User: The target is a single-stranded DNA-binding protein from Actinomycetes, possibly one domain of it.

Target sequence: MSIQTRDAGAGFIATDPQLTTSESGRARFYARFGQEHFRKEDDGSFTKLETSFHHLVMFGKSAEHAAERFAKGDNFIADGYVRTSTYEKEGGMVESEEFVASRIGHDAARTRYEVDRSPRRDAVNASSFAPPAARSAPATVGL

Starting minibinder: DKLVDLIIAYMEFMIKMLEKMVKSGTATEEDLDKALKMLNESFDLMGKIMKESGLSKEEKKKFEKMFDKDWHIFIHEIDELWKIYEKQQREKNQ

The predicted pose of the binder on its target:
Amino acid sequence: MSIQTRDAGAGFIATDPQLTTSESGRARFYARFGQEHFRKEDDGSFTKLETSFHHLVMFGKSAEHAAERFAKGDNFIADGYVRTSTYEKEGGMVESEEFVASRIGHDAARTRYEVDRSPRRDAVNASSFAPPAARSAPATVGL
Amino acid sequence: DKLVDLIIAYMEFMIKMLEKMVKSGTATEEDLDKALKMLNESFDLMGKIMKESGLSKEEKKKFEKMFDKDWHIFIHEIDELWKIYEKQQREKNQ
């Protein structure tokens, strides 16, 4: 089996992330993100070009996690795909392009951060408080 | 239903006010951030209203599609104003 790859998008979070929860319970993360562009000159120097801005969207549990862990200004790398949609508005058409991300991480080359590699403390603490009967599932097993 | 229509009208008004501020050069980045926050809070409220409404499963699916469309249209409108604002800031820093 060959190495499997996915499409990537990268940039910086340009607005305060927003999380919306629909009546179906599906979370949606939204933020504008920016991409810096550079031109390499003949002398090896770089000229900064105009920053482009785009829509970043995530859904479900990953959207909830992203909203908790990313803020305006954060540099990220994500895997996903570009979705283009067309919407009707007052007899005209609006075309929208967005990056729909499945996973997102902080860009280690641009961000200093610490990784908490311990078991989740809340889950461990909750488990240590649970009485034996609360953890017991003999009826569940017998189903 | 009528509350949802009021929220939509409120968002349209908010965007029109933001447009005037951006085009007159009086808008700040905070104004644009607040508009985006207000949009998403309003859509979250509409979702909660519909969840409590007792609508059929099919009616809720219909609402979800219209909800997604309207959200994308409003996001597009705010993003266009953001682009105008960003251009103004580049010109001021010249």

All structures and binding effects here are computed, not measured.

What happens to binding of the target when the binder carries L6I/I75L?

Expert: Binder Leu6, in helix 1, has no lasting contact with the target, while Ile75, in helix 3, rests against target Tyr30. Binding probably improves, and this variant becomes the template for further mutations. Ile6 stays out of the interface, but Leu75 reaches both Tyr30 and His55 of the target. Leucine branches farther from the backbone and may fit these rings better, although the two mutations are not tested separately.

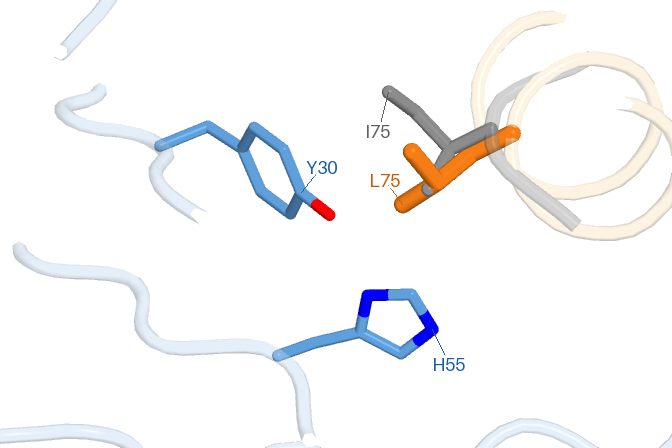
I75L near target Tyr30 and His55, with the old side chain gray, the new one orange and target residues blue. Throughout, dashed lines are the polar contacts of just the one model drawn; the discussion ignores those that don't recur across predictions.

User: Predict the consequence of D68S/W82Y for target engagement.

Expert: In helix 3, Asp68 forms a salt bridge with target Arg28, and Trp82 lies against target Thr15 and Arg32. Engagement is probably stronger, so both mutations join the template. Ser68 only grazes target Glu23 and Tyr87, and Tyr82 keeps just the Arg32 contact. These thinner contacts do not explain the gain.

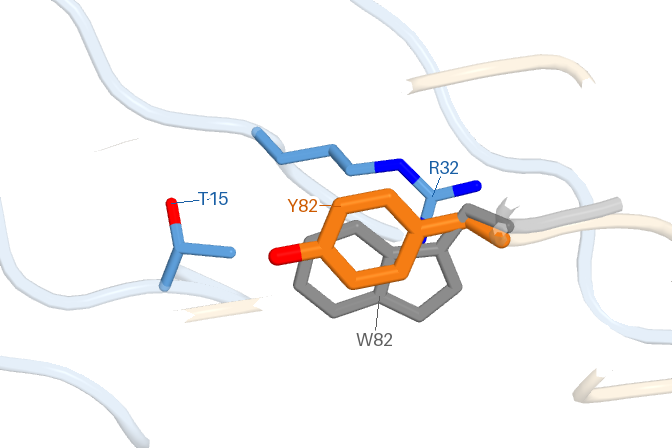
W82Y beside target Thr15 and Arg32.

User: What is the expected outcome of K37E/E86K relative to the template?

Expert: Lys37, in helix 2, touches target Gln18. Glu86, in helix 3, pairs with target Arg32 and leans on target Phe53. Binding is likely much impaired, and the template stays. No reliable bound arrangement emerges. Lys86 would put a positive charge beside Arg32, plausibly turning attraction into repulsion, though the reversal at binder position 37 may also contribute.

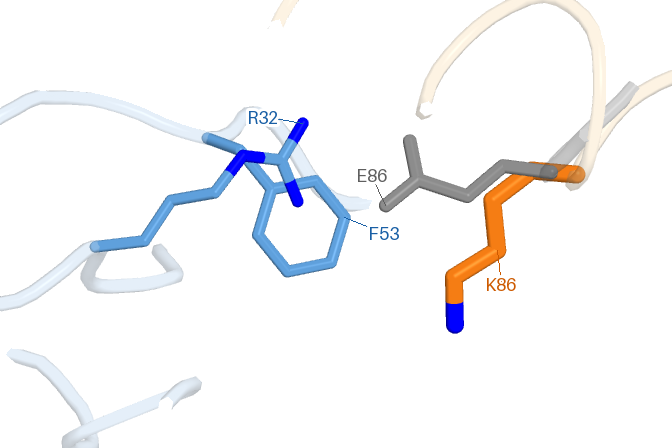
E86K overlaid on the template's pose, with target Arg32 and Phe53.

User: What happens to binding with K69E/H72E?

Expert: Both helix 3 residues contact target Tyr87. Lys69 also hydrogen-bonds to the backbone of target Glu88, and His72 to target Tyr87 and Glu98. Binding probably deteriorates sharply, so neither mutation is kept. The binder cannot be placed with confidence. Glutamate normally cannot donate hydrogen bonds, and two new negative charges may be repelled by the target's glutamates.

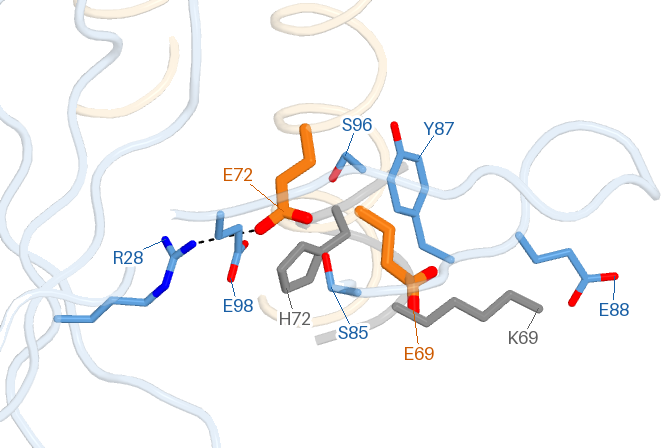
K69E/H72E with target residues including Tyr87, Glu88, Ser96 and Glu98.

User: Predict how S68A/D79Q affects engagement.

Expert: Ser68 only brushes target Glu23 and Tyr87, whereas Asp79, farther along helix 3, makes a salt bridge with target Arg32 and touches target His55. Engagement is probably far weaker, and the variant is dropped. The prediction gives no dependable complex. Losing the charge that pairs with Arg32 seems the likelier cause, since Ser68 has so little contact to lose.

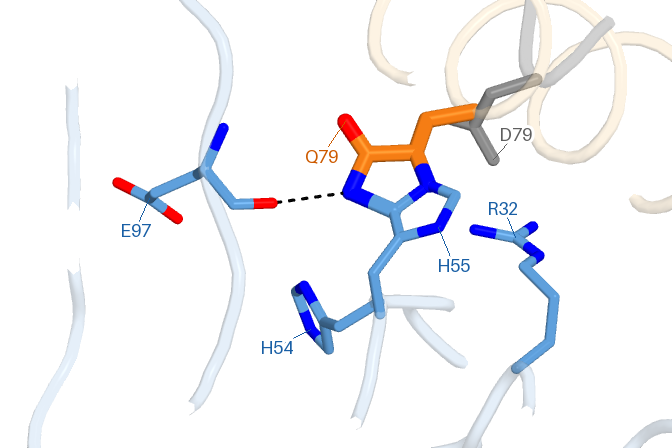
D79Q among target Arg32, His54, His55 and Glu97.

User: How is K51Y/L75F expected to compare with the template?

Expert: Lys51, in helix 2, just reaches target Gly25, and Leu75 sits against target Tyr30 and His55. Binding is likely much poorer, leaving the template unchanged. Tyr51 settles on Gly25 and Phe75 still meets both rings, but the binder shifts. Its Lys37 loses target Gln18, its Trp71 loses target Arg28, and its Lys69 no longer bonds to the backbone of target Glu88. One or both bulky rings may push the helices out of position.

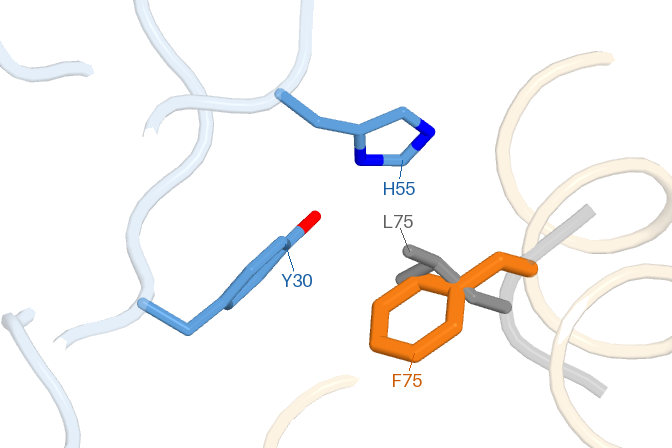
L75F next to target Tyr30 and His55.

User: What happens when the binder carries N40I/Y82F?

Expert: Asn40, in helix 2, contacts target Gln18, and Tyr82 lies along target Arg32. Binding probably deteriorates greatly, so the template holds. Ile40 touches target Gln18, Thr20 and Tyr30, Phe82 touches target Thr15 and Arg32, and binder Glu77 gains packing against target Lys89. However, binder Lys69 loses its hydrogen bond to the target backbone. The added contacts do not account for the drop, which may reflect removal of the polar amide or hydroxyl.

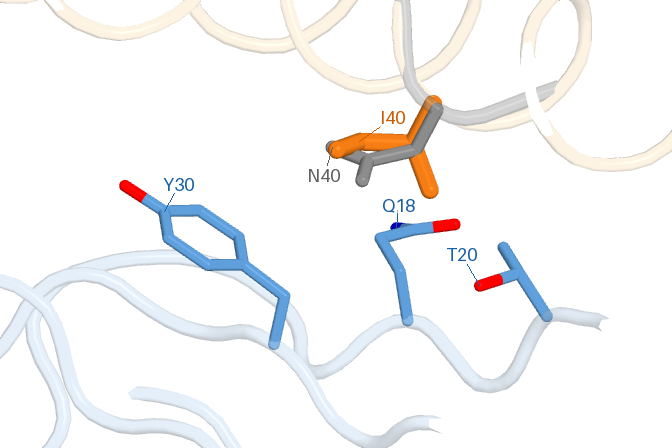
N40I with target Gln18, Thr20 and Tyr30.

User: Predict the consequence of S68T/R90W for engagement.

Expert: Ser68 skims target Glu23 and Tyr87, and Arg90, late in helix 3, lies against target Glu50 in a salt bridge. Engagement probably does not change, and the template is retained. Thr68 has no steady partner, while Trp90 covers target Leu49 and Glu50. Binder Lys87 now pairs with Glu50, and binder Tyr82 picks up target Thr15. These contacts may offset the lost arginine bridge.

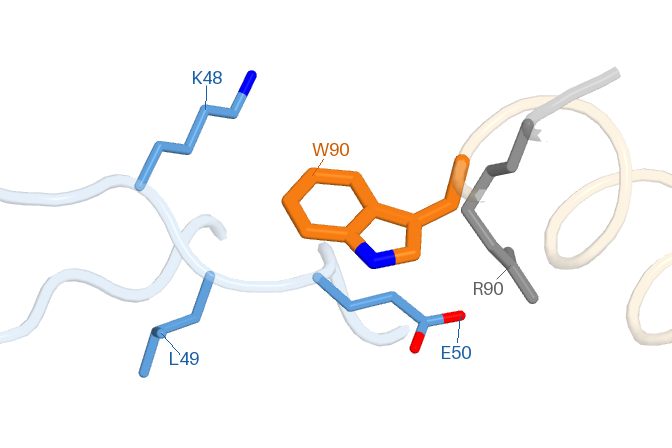
R90W beside target Lys48, Leu49 and Glu50.

User: Report the expected outcome of E64L/D79V against the template.

Expert: Glu64, in helix 3, touches target Glu23, and Asp79 pairs with target Arg32 alongside target His55. Binding is likely severely impaired, and the variant is set aside. No trustworthy binding mode is found. As with D79Q, a partner for Arg32 disappears, which suggests that this charge matters, though each variant carries a second mutation.

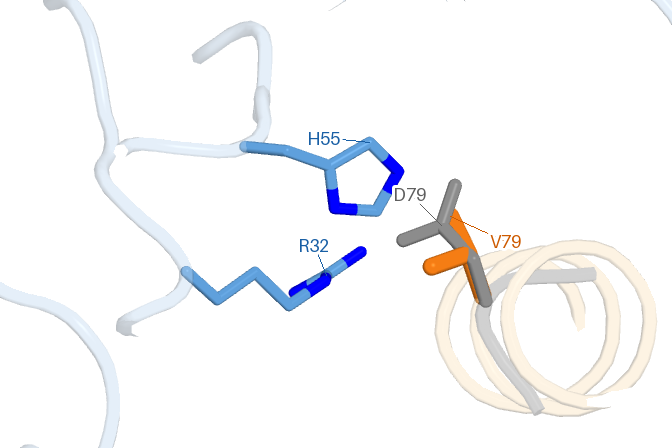
D79V superimposed on the template's pose, with target Arg32 and His55.

User: What does I73E/H76I do to binding?

Expert: In the middle of helix 3, Ile73 nestles against target Tyr87 and Lys89, and His76 against target Val94. Binding probably deteriorates steeply, so neither mutation carries forward. The binder's placement becomes uncertain. Glutamate may be a poor substitute for a nonpolar surface against Tyr87, even with a lysine nearby, and isoleucine may not fit where the flat histidine does.

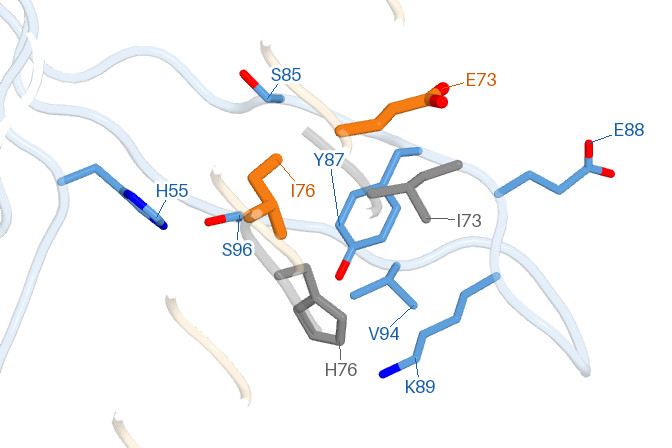
I73E/H76I with target residues including Tyr87, Lys89 and Val94.

User: Predict the effect of G47S/L75P on engagement.

Expert: Gly47, in helix 2, lightly touches target Thr21, and Leu75 meets target Tyr30 and His55. Engagement is probably much weaker, and the template stands. There is no convincing complex to inspect. Proline lacks the backbone hydrogen that a helix needs, so it may distort helix 3 where it crosses the target's strands.

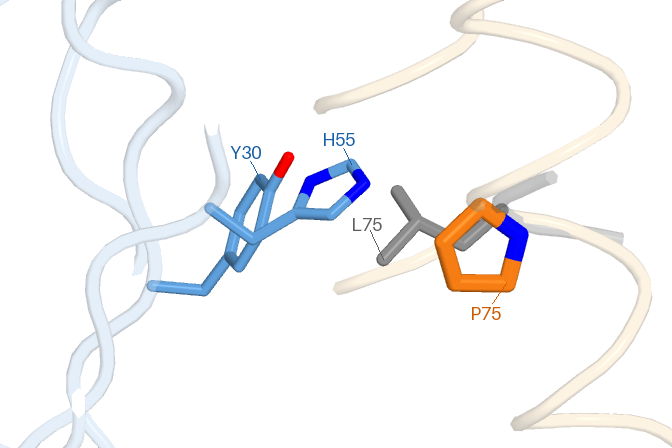
L75P laid onto the template's pose, with target Tyr30 and His55.

User: What is expected of E64G/F67H relative to the template?

Expert: Glu64 and Phe67, both in helix 3, press against Glu23 in a target loop. Binding is likely improved, and this variant becomes the template. Gly64 scarcely reaches Glu23, and His67 has no persistent target contact. Removing a negative charge and a hydrophobic ring from beside this acidic residue may relieve an unfavorable fit, but neither mutation can be credited alone.

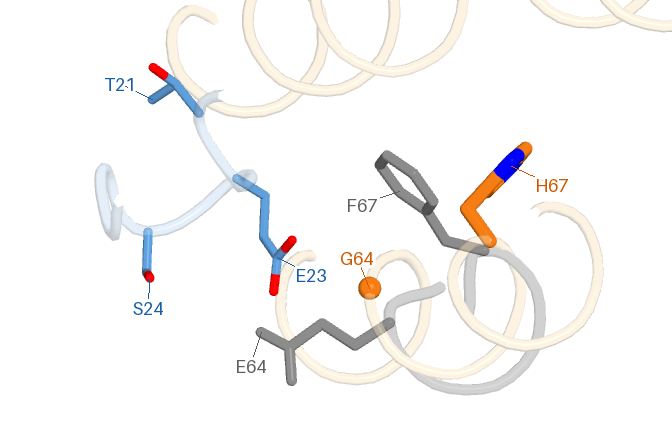
E64G/F67H near target Thr21, Glu23 and Ser24.

User: What happens to binding with G47A/I73L?

Expert: Gly47 grazes target Thr21, Ser22 and Glu23, and Ile73 contacts target Tyr87 and Lys89. Binding probably stays level, so the template remains. Ala47 keeps the same faint contacts, while Leu73 trades Lys89 for target Val94. Binder His72 now hydrogen-bonds to target Ser96 in place of Tyr87 and Glu98, though it rests against Glu98. Binder Lys69 loses its bond to the target backbone. The gains and losses may roughly cancel.

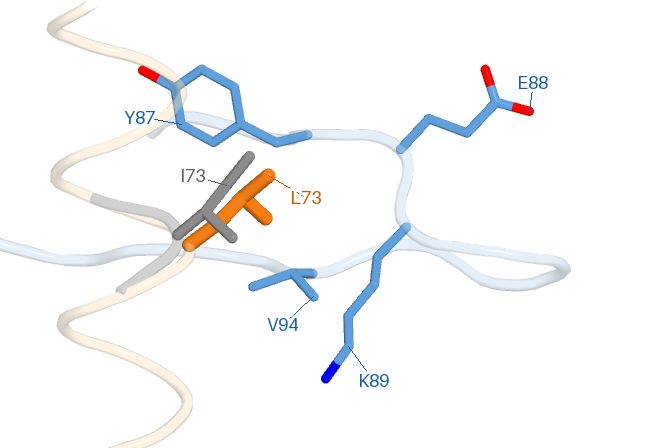
I73L with target Tyr87, Glu88, Lys89 and Val94.

User: Predict the consequence of K20E/I73L for engagement.

Expert: Lys20, in helix 1, has no regular target contact, and Ile73 lies on target Tyr87 and Lys89. Engagement is probably unchanged, and the mutations are not adopted. Glu20 also stays clear, while Leu73 keeps both partners and adds target Val94. The two I73L variants suggest that either aliphatic side chain serves here.

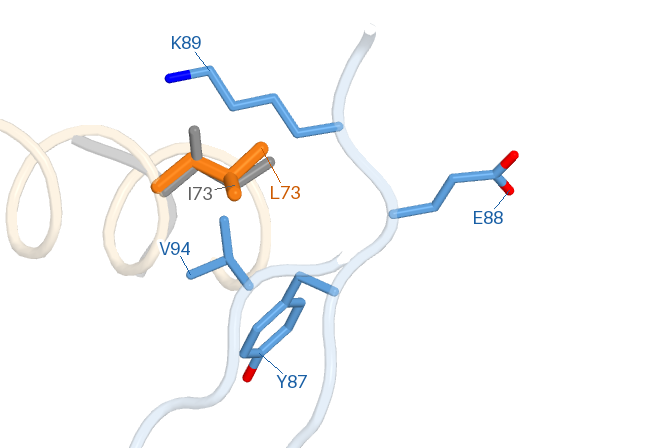
I73L in this variant, beside target Tyr87, Glu88, Lys89 and Val94.

User: Report the expected outcome of K69E/E86H relative to the template.

Expert: Lys69 touches target Tyr87 and bonds to the backbone of target Glu88, while Glu86 pairs with target Arg32 and contacts target Phe53. Binding is likely greatly impaired, so the template is kept. Glu69 and His86 retain their aromatic neighbors but lose the hydrogen bond and salt bridge. Binder Leu36 gains contact with Arg32, while binder Glu29 loses its bridge to target Lys72. Packing alone apparently cannot replace these polar links.

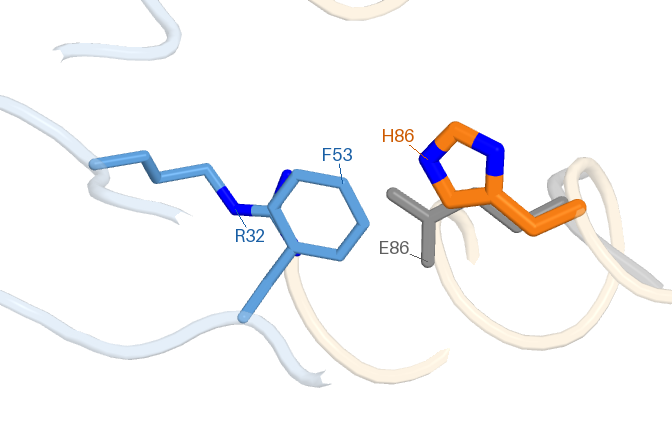
E86H near target Arg32 and Phe53.

User: What happens when the binder carries K37L/Y82D?

Expert: Lys37 rests on target Gln18, and Tyr82 on target Arg32. Binding probably deteriorates markedly, and the variant is discarded. The binder finds no well-defined position. Aspartate could attract arginine, but it may be too short to replace a broad ring. Binder Lys37 is also lost in the poorly faring K37E/E86K, so either position could be responsible.

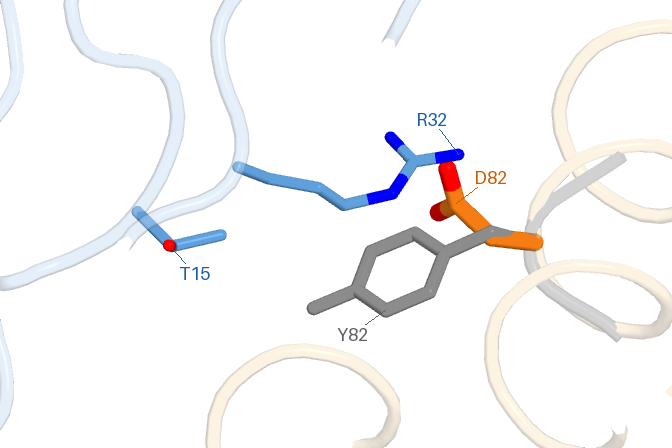
Y82D overlaid on the template's pose, with target Thr15 and Arg32.

User: Which design comes out best overall?

Expert: The template carrying L6I/E64G/F67H/D68S/I75L/W82Y is predicted to bind far better than the start, with a confidently modelled interface.

Its sequence: DKLVDIIIAYMEFMIKMLEKMVKSGTATEEDLDKALKMLNESFDLMGKIMKESGLSKEEKKKFGKMHSKDWHIFLHEIDELYKIYEKQQREKNQ

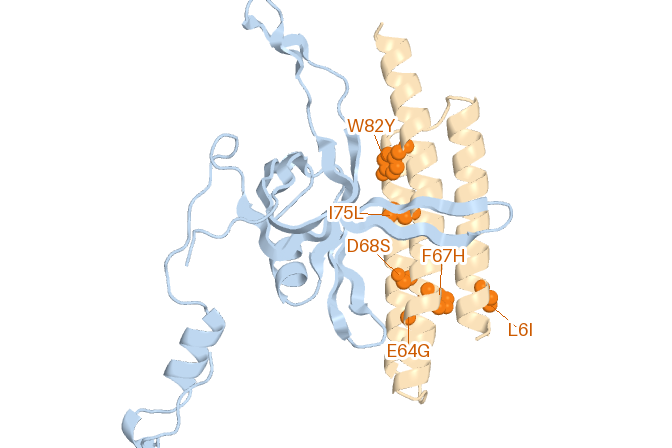
The whole final complex, with the target pale blue, the binder pale orange and side chains that differ from the start as orange spheres.

User: What does this target want from a binder?

Expert: The predictions favor a helix 3 that combines specific polar links with moderately sized nonpolar side chains, although paired mutations leave individual roles inferred. Target Arg32 is best met by acidic binder residues at 79 and 86 and a ring at 82, tyrosine in the best design. Binder Leu75 suits target Tyr30 and His55, with binder Trp71 covering target Arg28 and Tyr30. Around target Tyr87, the favored binder has hydrogen-bond donors at Lys69 and His72, isoleucine or leucine at 73, and His76 against target Val94.

Helix 2 adds Lys37 and Asn40 on target Gln18, Leu36 on target Tyr30, and Glu29 and Asp33 paired with target Lys72. Light contact from binder positions 64, 67 and 68 appears preferable near target Glu23, and binder position 90 seems to accept arginine or tryptophan.

The predictions argue against removing the binder's charges at 79 or 86, placing acids at 69, 72, 73 or 82, and putting proline or a bulky ring at 75. They also disfavor giving up polar groups merely to gain more packing.